# Designing a minibinder against a bacterial pre-16S rRNA nuclease

The site on this putative bacterial pre-16S rRNA nuclease mixes two kinds of chemistry. Its helices, strands and loops present greasy leucine, isoleucine and proline side chains alongside acids and arginines. Covering nonpolar surface is generally favorable, but covering a charge costs it some of its water, and a binder has to balance the two.

The target sequence is: MRILGMDYGRRRLGFAVSDETALIARPLPTYRRSHAPATDLAHVARLTRSLDIHAVVIGLPLHMNGSKGEMAQEVEAFAARLKSEISVPIHFWDERLSSHEAERVLLEGDVKRKDRKLLRDGLAATLILQGYLDHQRQQATPCEPPPADD

The starting design, a 69-residue minibinder that meets it with two helices, is: NDENEEVLLLIEPFFKIQKRKLRKKLKRLRRQKGSGSSRTRRKIRQVIKYIRKAEKHHEEDLKFYKKKQ

Modelled complex:
Amino acid sequence: MRILGMDYGRRRLGFAVSDETALIARPLPTYRRSHAPATDLAHVARLTRSLDIHAVVIGLPLHMNGSKGEMAQEVEAFAARLKSEISVPIHFWDERLSSHEAERVLLEGDVKRKDRKLLRDGLAATLILQGYLDHQRQQATPCEPPPADD
Amino acid sequence: NDENEEVLLLIEPFFKIQKRKLRKKLKRLRRQKGSGSSRTRRKIRQVIKYIRKAEKHHEEDLKFYKKKQ
């Protein structure tokens, strides 16, 4: 069961894909957007088919107070259009939950501030997808105690 | 090509992020009260299995993208 992660941008769409057991995300090449939204949607649809994707996870860039700004509204509009082009469910993932560890690791590696931004932007889809996968695993696996215990 | 080089630059930083997160989780599980419980031991085994799987995928990704150049 492969899951596709996507980081929406006005100029670029970032992508990541899980392994077949939906545990580990890895980065995919970035797509540079065209001037035609239909072309961008077709690209995502082809990617879901070629990788045998079961679900798509899209990052949702909320304000720190949880409200939706213009970018979050754009993401939802794109997802609504995408839903008519693919046969798999689309889920949103709060981007605020995914960025903190990336910053710490890059600081530990003495990466310059400008380069840290480039790496965070390049990893955004992967971090979104990995955060989603980790959350799904916690919900499904560790919360089932044996019924015979007490 | 340029797309593959872009991905190759991301593989190592992502792996470091992933390892740090998993090592922190393992450390917390080992320090919890009740860390000897069967539930906690199962969680620790799952994290260790996850780390080993992540290491395997990391090596496969490096081989794949280095072969492309």

Every structure and outcome here is a computed prediction, and none has been tested by experiment. Each candidate is built from and compared with the reference, the best design up to that point. Substitutions always refer to the binder.

Candidate 1. All told, the Q46S+Y50R variant is predicted to bind the target more strongly. On the second helix, Y50 lies against target L23, I24 and R137 and hydrogen bonds to Q130, D134 and the L23 backbone. Arginine keeps only the packing with L23 and R137, despite sharing the latter's charge, while position 46 has no lasting contact in either form. The gain may come from an accompanying shift in pose, in which binder E3, K21 and K53 form salt bridges with target R32, E101 and E20, respectively. Both substitutions enter the reference.

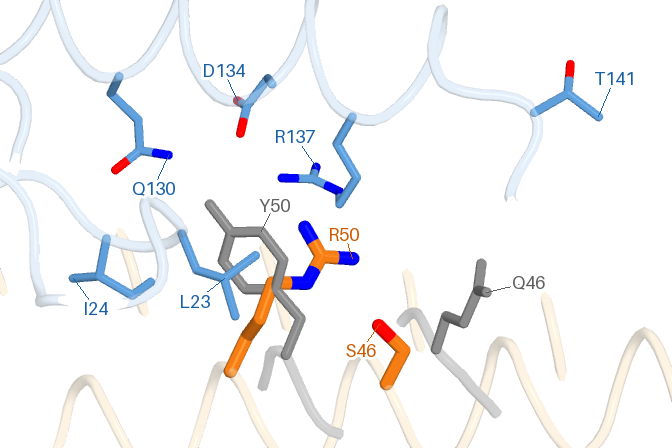
Y50R and Q46S with target L23, I24, Q130, D134 and R137, showing old side chains in gray, new ones in orange and target residues in blue. Only one of the repeated predictions is pictured each time, with dashes for its possible hydrogen bonds; the description keeps to bonds found in a majority of the models.

Candidate 2. R20L+D61E appears highly detrimental to predicted binding. R20, on the first helix, hydrogen bonds to the backbone of target E108 and pairs with D110. A leucine side chain can do neither and finds no other partner. On the second helix, E61 preserves the salt bridge that D61 makes with target R26, so losing the arginine is the likelier cause, though the two changes are not separated. The reference stands.

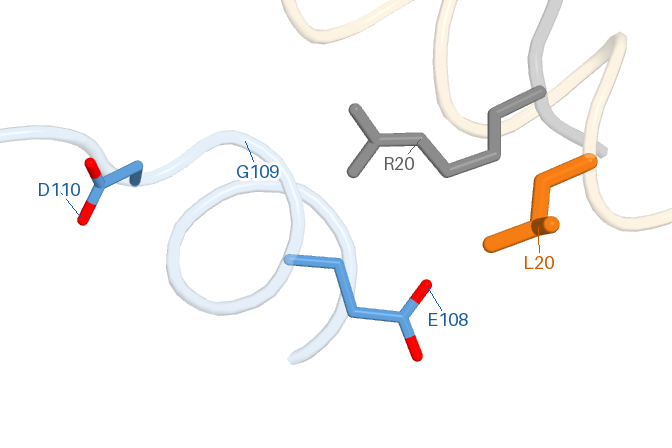
R20L with target E108, G109 and D110.

Candidate 3. The F14L+Q18I+R50G variant is expected to bind the target far worse. In the reference, F14 nestles against target L123, T126 and L127, Q18 touches I24 and hydrogen bonds to Q130, and R50 rests on L23 and R137. The variant cannot be placed reliably on the target, so its contacts are unknown. Giving up an aromatic ring, an amide and a long side chain together may remove too much, and glycine can also weaken a helix. None is kept.

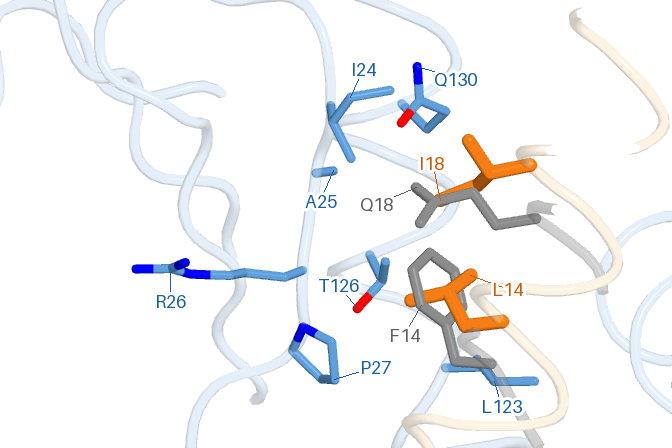
F14L and Q18I with target I24, A25, P27, L123, T126 and Q130.

Candidate 4. If the binder takes on L9A, its engagement with the target is predicted to be impaired. Leucine only grazes target L119, and alanine does the same, so the local contacts do not explain the result. Farther away, the salt bridge between binder E3 and target R32 disappears. L9 stays.

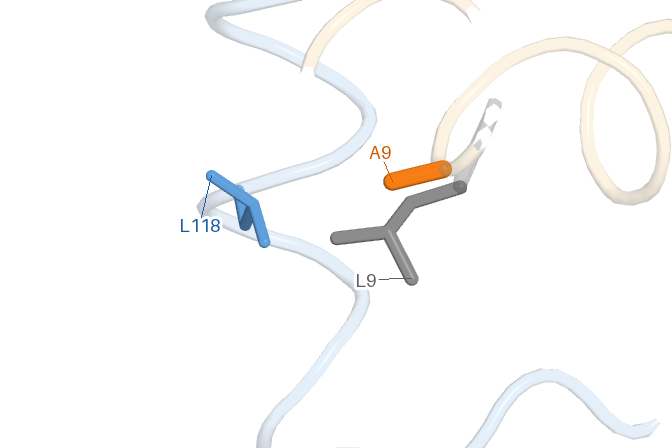
L9A with target L118.

Candidate 5. On balance, the E3K variant is computed to bind the target more weakly. Both side chains lean on target P29, but only glutamate pairs with R32. Replacing an attraction with a positive charge near that arginine plausibly accounts for the loss, and the reference keeps E3.

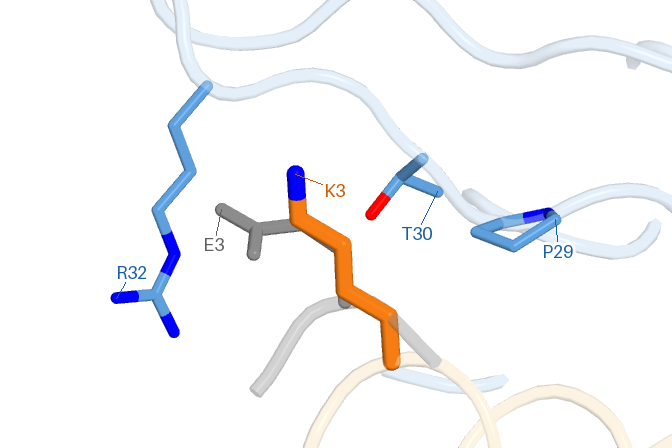
E3K with target P29, T30 and R32.

Candidate 6. E3D+L10W+L22G looks severely detrimental to modelled binding. Beforehand, E3 meets target P29 and R32, L10 fits against P27, G122 and L123, and L22 just brushes I24. Afterward, no trustworthy binding arrangement emerges. Tryptophan may be too bulky for a spot so close to the target helix at G122, but the shorter acid and the helix-loosening glycine could also contribute. The reference is unchanged.

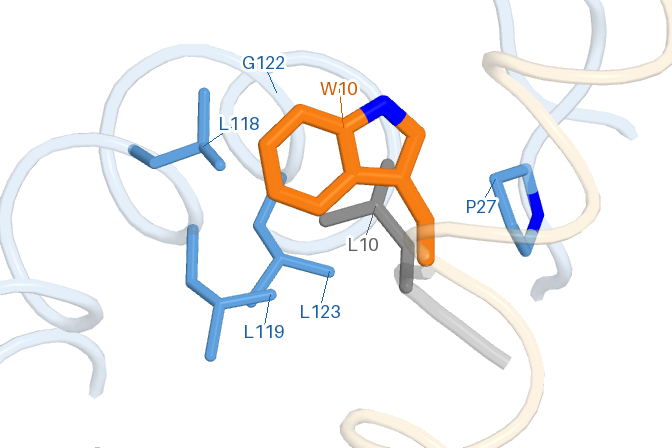
L10W with target P27, L118, L119, G122 and L123.

Candidate 7. The D61L variant is predicted to bind the target much worse. Leucine still touches target R26 but cannot replace the aspartate's salt bridge, which suggests that this arginine needs a countercharge. The bridges from binder E3 and E6 to target R32 and R12 are lost as well. D61 remains.

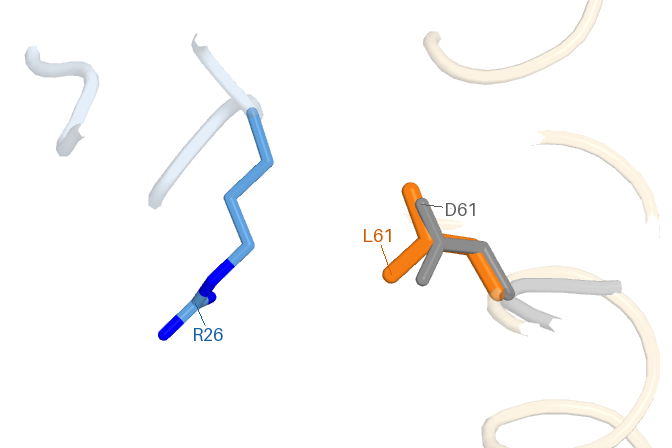
D61L with target R26, with the old binder laid onto the new pose.

Candidate 8. If the binder takes on K25E, its engagement with the target is expected to be enhanced. Neither lysine nor glutamate holds a stable target contact at this first-helix position, so direct contacts offer no explanation. A longer-range benefit from reducing the binder's positive charge is one possibility. K25E joins the reference.

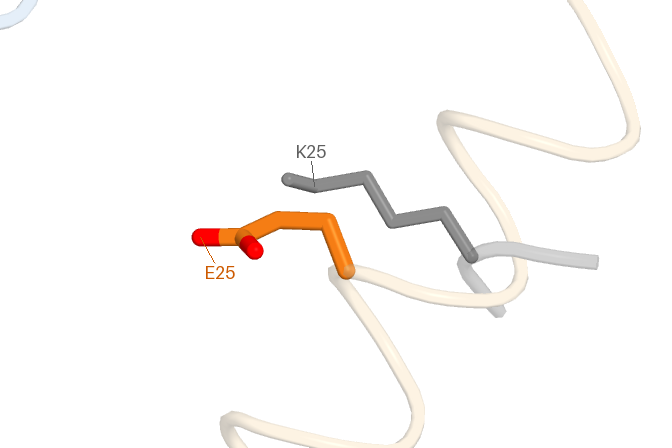
K25E, with no target residue close enough to be drawn.

Candidate 9. Taken together, R20P+K53E+E60R gives a variant predicted to bind more weakly. Proline removes the salt bridge from position 20 to target E108 and may distort the first helix. K53 pairs with target D19 and E20, whereas E53 touches I24 and sets a negative charge beside D19. Position 60 goes from skimming target R26 to placing a positive charge near it. Any of these could hurt, and none is carried forward.

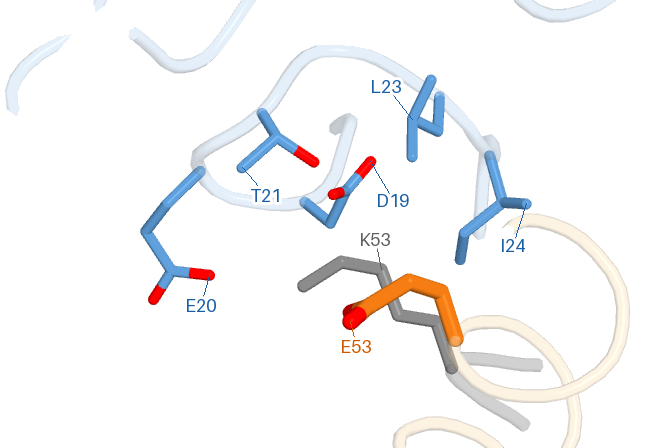
K53E with target D19, E20, T21, L23 and I24.

Candidate 10. D2E+E3A+L10P appears very damaging to computed binding. Position 2 loses a faint contact with target R32, and A3 gives up both the R32 salt bridge and the packing against P29. P10 still reaches target G122 and L123, trading L119 for P27, but proline lacks the backbone hydrogen that a helix normally uses. A strained helix and the missing acid are both reasonable suspects. The reference holds.

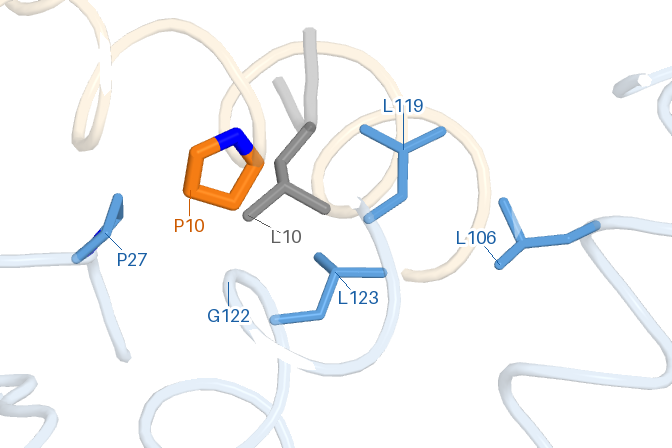
L10P with target P27, L106, L119, G122 and L123.

Candidate 11. The D2N+L22T variant is modelled as binding the target better. D2 and L22 make only glancing contact with target R32 and I24, respectively, and their replacements have no regular partner. Elsewhere, binder F14 regains target A25 and Q130, and I17 regains A102, while binder Q18 and K21 lose contacts. Better seating of the first helix's nonpolar face may outweigh those losses, though neither substitution can be credited alone. Both pass into the reference.

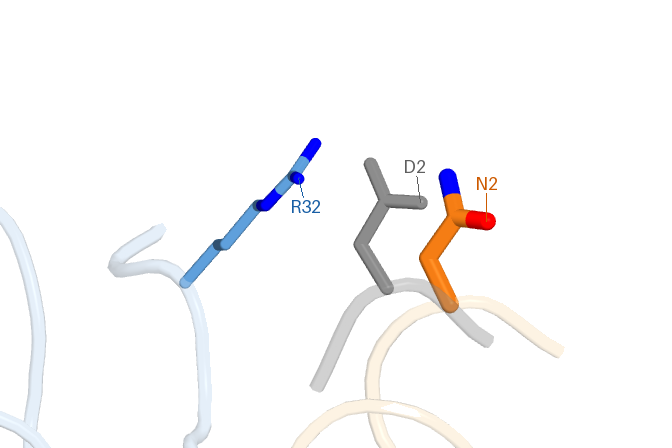
D2N with target R32.

Candidate 12. With L8I+F14V+K16A, the binder's engagement with the target is predicted to be greatly impaired. F14 spans target A25, L123, T126, L127 and Q130, while the smaller valine reaches only P27 and T126. A16 also loses the lysine's contact with target V105, and position 8 stays off the interface. Removing a ring that bridges the target's strand and helix is probably the main cost, although it is not tested alone. The set is discarded.

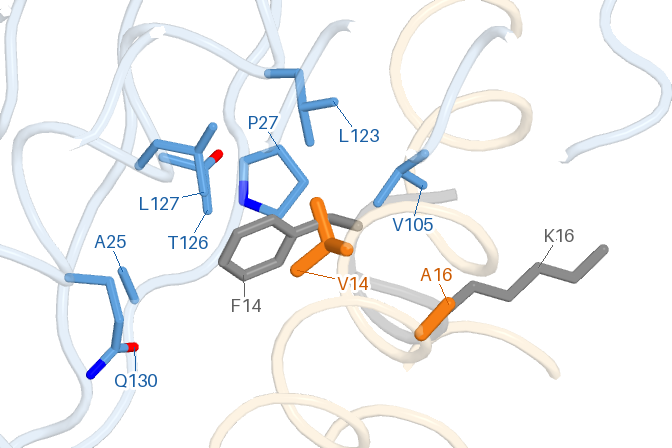
F14V and K16A with target A25, P27, V105, L123, T126, L127 and Q130.

Candidate 13. All told, the K49H+K53L+H57I variant is expected to bind the target more strongly. H49 reaches target P147, where lysine had no consistent partner. L53 gives up a salt bridge to target D19 and a hydrogen bond to T21, and lies across D19, L23 and I24. I57 stays against target I24 and R26 but drops the histidine's D19 contact and its hydrogen bond to R26. Nonpolar side chains may suit the greasy part of this loop better, though binder E25 also gains a salt bridge to target R137. This variant becomes the reference.

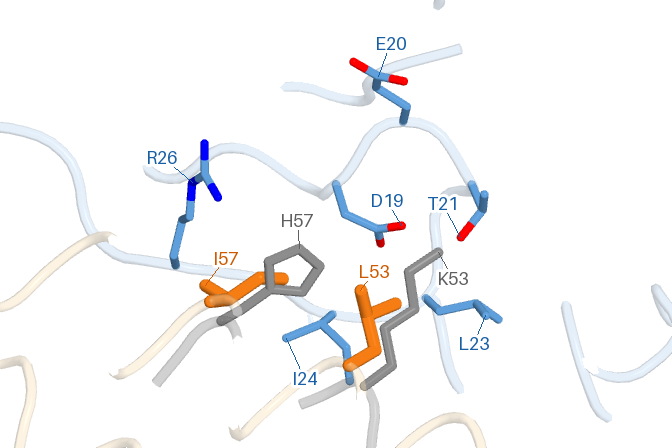
K53L and H57I with target D19, E20, T21, L23, I24 and R26.

Candidate 14. R52S+D61E appears inconsequential for predicted binding. R52 has only a marginal contact with target D149, so serine has little to lose. E61 retains the salt bridge to target R26 and also rests against it, suggesting that charge matters more here than length. That points further toward R20L as the problem in candidate 2. The reference stays as it is.

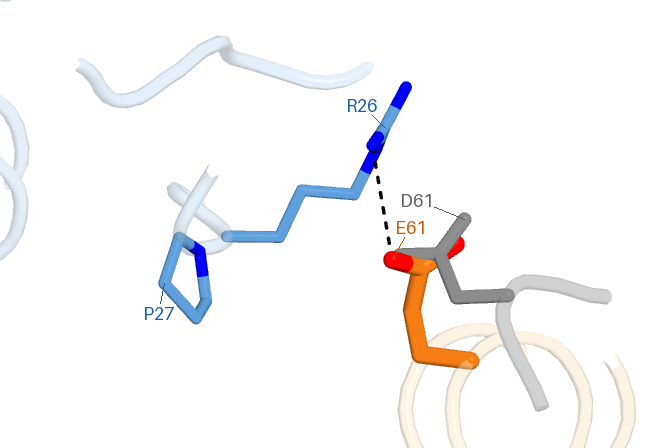
D61E with target R26 and P27.

Candidate 15. The I11A+F14V+K43Q variant is computed to bind the target worse. Valine again shrinks the broad footprint of F14 to target P27 and T126. A11 loses a slight touch on P27, and position 43 has no settled contact before or after. A second decline with F14V, in different company, strengthens the inference that the large ring matters. These substitutions are left behind.

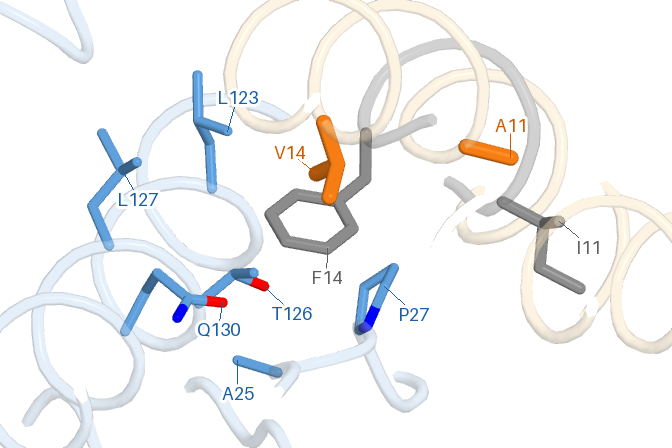
F14V and I11A with target A25, P27, L123, T126, L127 and Q130.

Candidate 16. If the binder takes on L10A+D61E, its engagement with the target is predicted to be preserved. Alanine meets target P27, G122 and L123 just as leucine does, and E61 again pairs with R26. Position 10 seems to sit close enough for a small, helix-friendly residue to serve, which fits the earlier suspicion of tryptophan's bulk and proline's backbone. With no clear gain, the reference is retained.

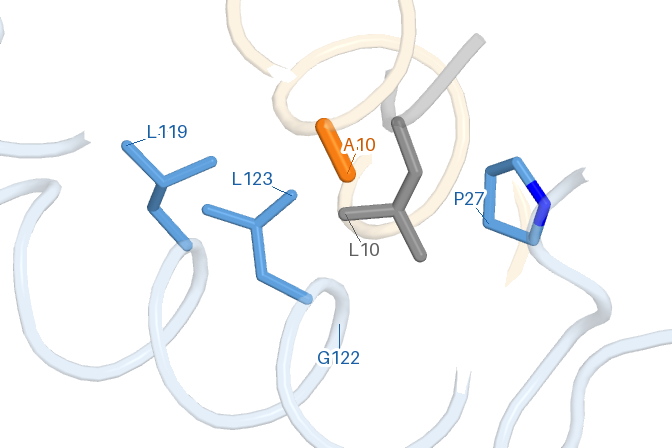
L10A with target P27, L119, G122 and L123.

Candidate 17. Overall, the I17V+L53R variant is predicted to bind the target more weakly. V17 keeps the isoleucine's contact with target V105 and adds E108. R53 forms salt bridges with target D19 and E20 but abandons the leucine's packing against L23 and I24. The new charge pairs may not repay that lost nonpolar contact, although I17V could share the blame. Neither is adopted.

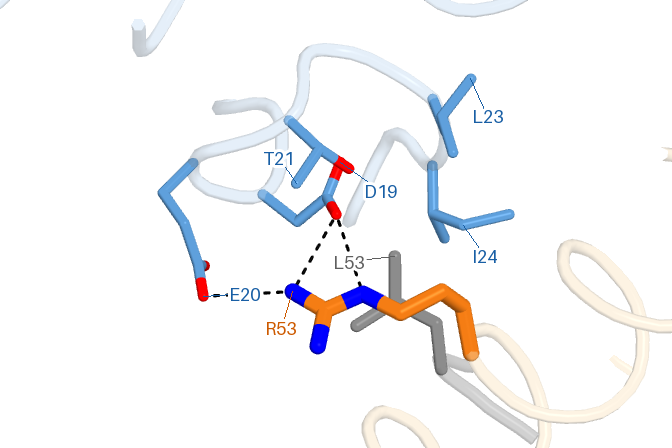
L53R with target D19, E20, T21, L23 and I24.

The best design is candidate 13, which carries D2N+L22T+K25E+Q46S+K49H+Y50R+K53L+H57I. Its interface is modelled with confidence, and it is predicted to bind far better than the start.

Its sequence is: NNENEEVLLLIEPFFKIQKRKTRKELKRLRRQKGSGSSRTRRKIRSVIHRIRLAEKIHEEDLKFYKKKQ

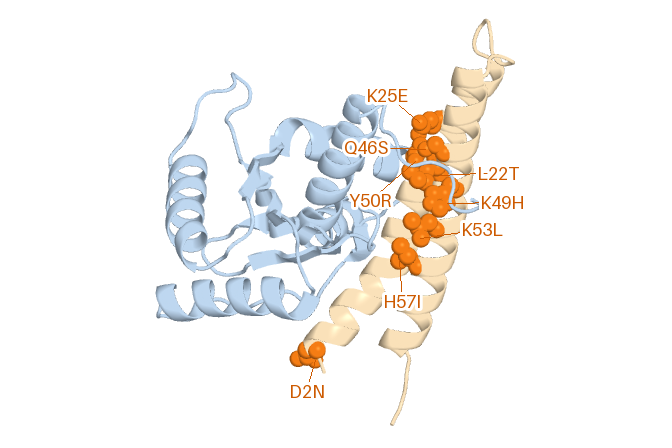
The whole final complex, with the target in pale blue, the binder in pale orange and side chains that differ from the start as orange spheres.

The predictions favor a nonpolar stripe along the binder's first helix. V7 and L10 cover the area around target P27, P13 and I17 meet target L119 and V105, and a large aromatic at position 14 stretches from target A25 to the helix bearing L123 and L127. Position 10 accepts leucine or alanine. On the second helix, the favored combination puts aliphatic residues at 53 and 57 over target I24, with histidine at 49 beside target P147.

Around that core, the predictions favor complementary charges: glutamate at binder position 3 near target R32, arginine at 20 facing target E108, and either acid at 61 against target R26. Binder K21 and E25 add pairings with target D134 and R137, and Q18 hydrogen bonds to target Q130. The changes to avoid on the evidence of single substitutions are reversing the charge at 3, making 61 nonpolar and trimming L9. Combined substitutions also argue against shrinking F14, removing R20, crowding position 10, putting proline or glycine in the helices, and exchanging L53 for a charged residue.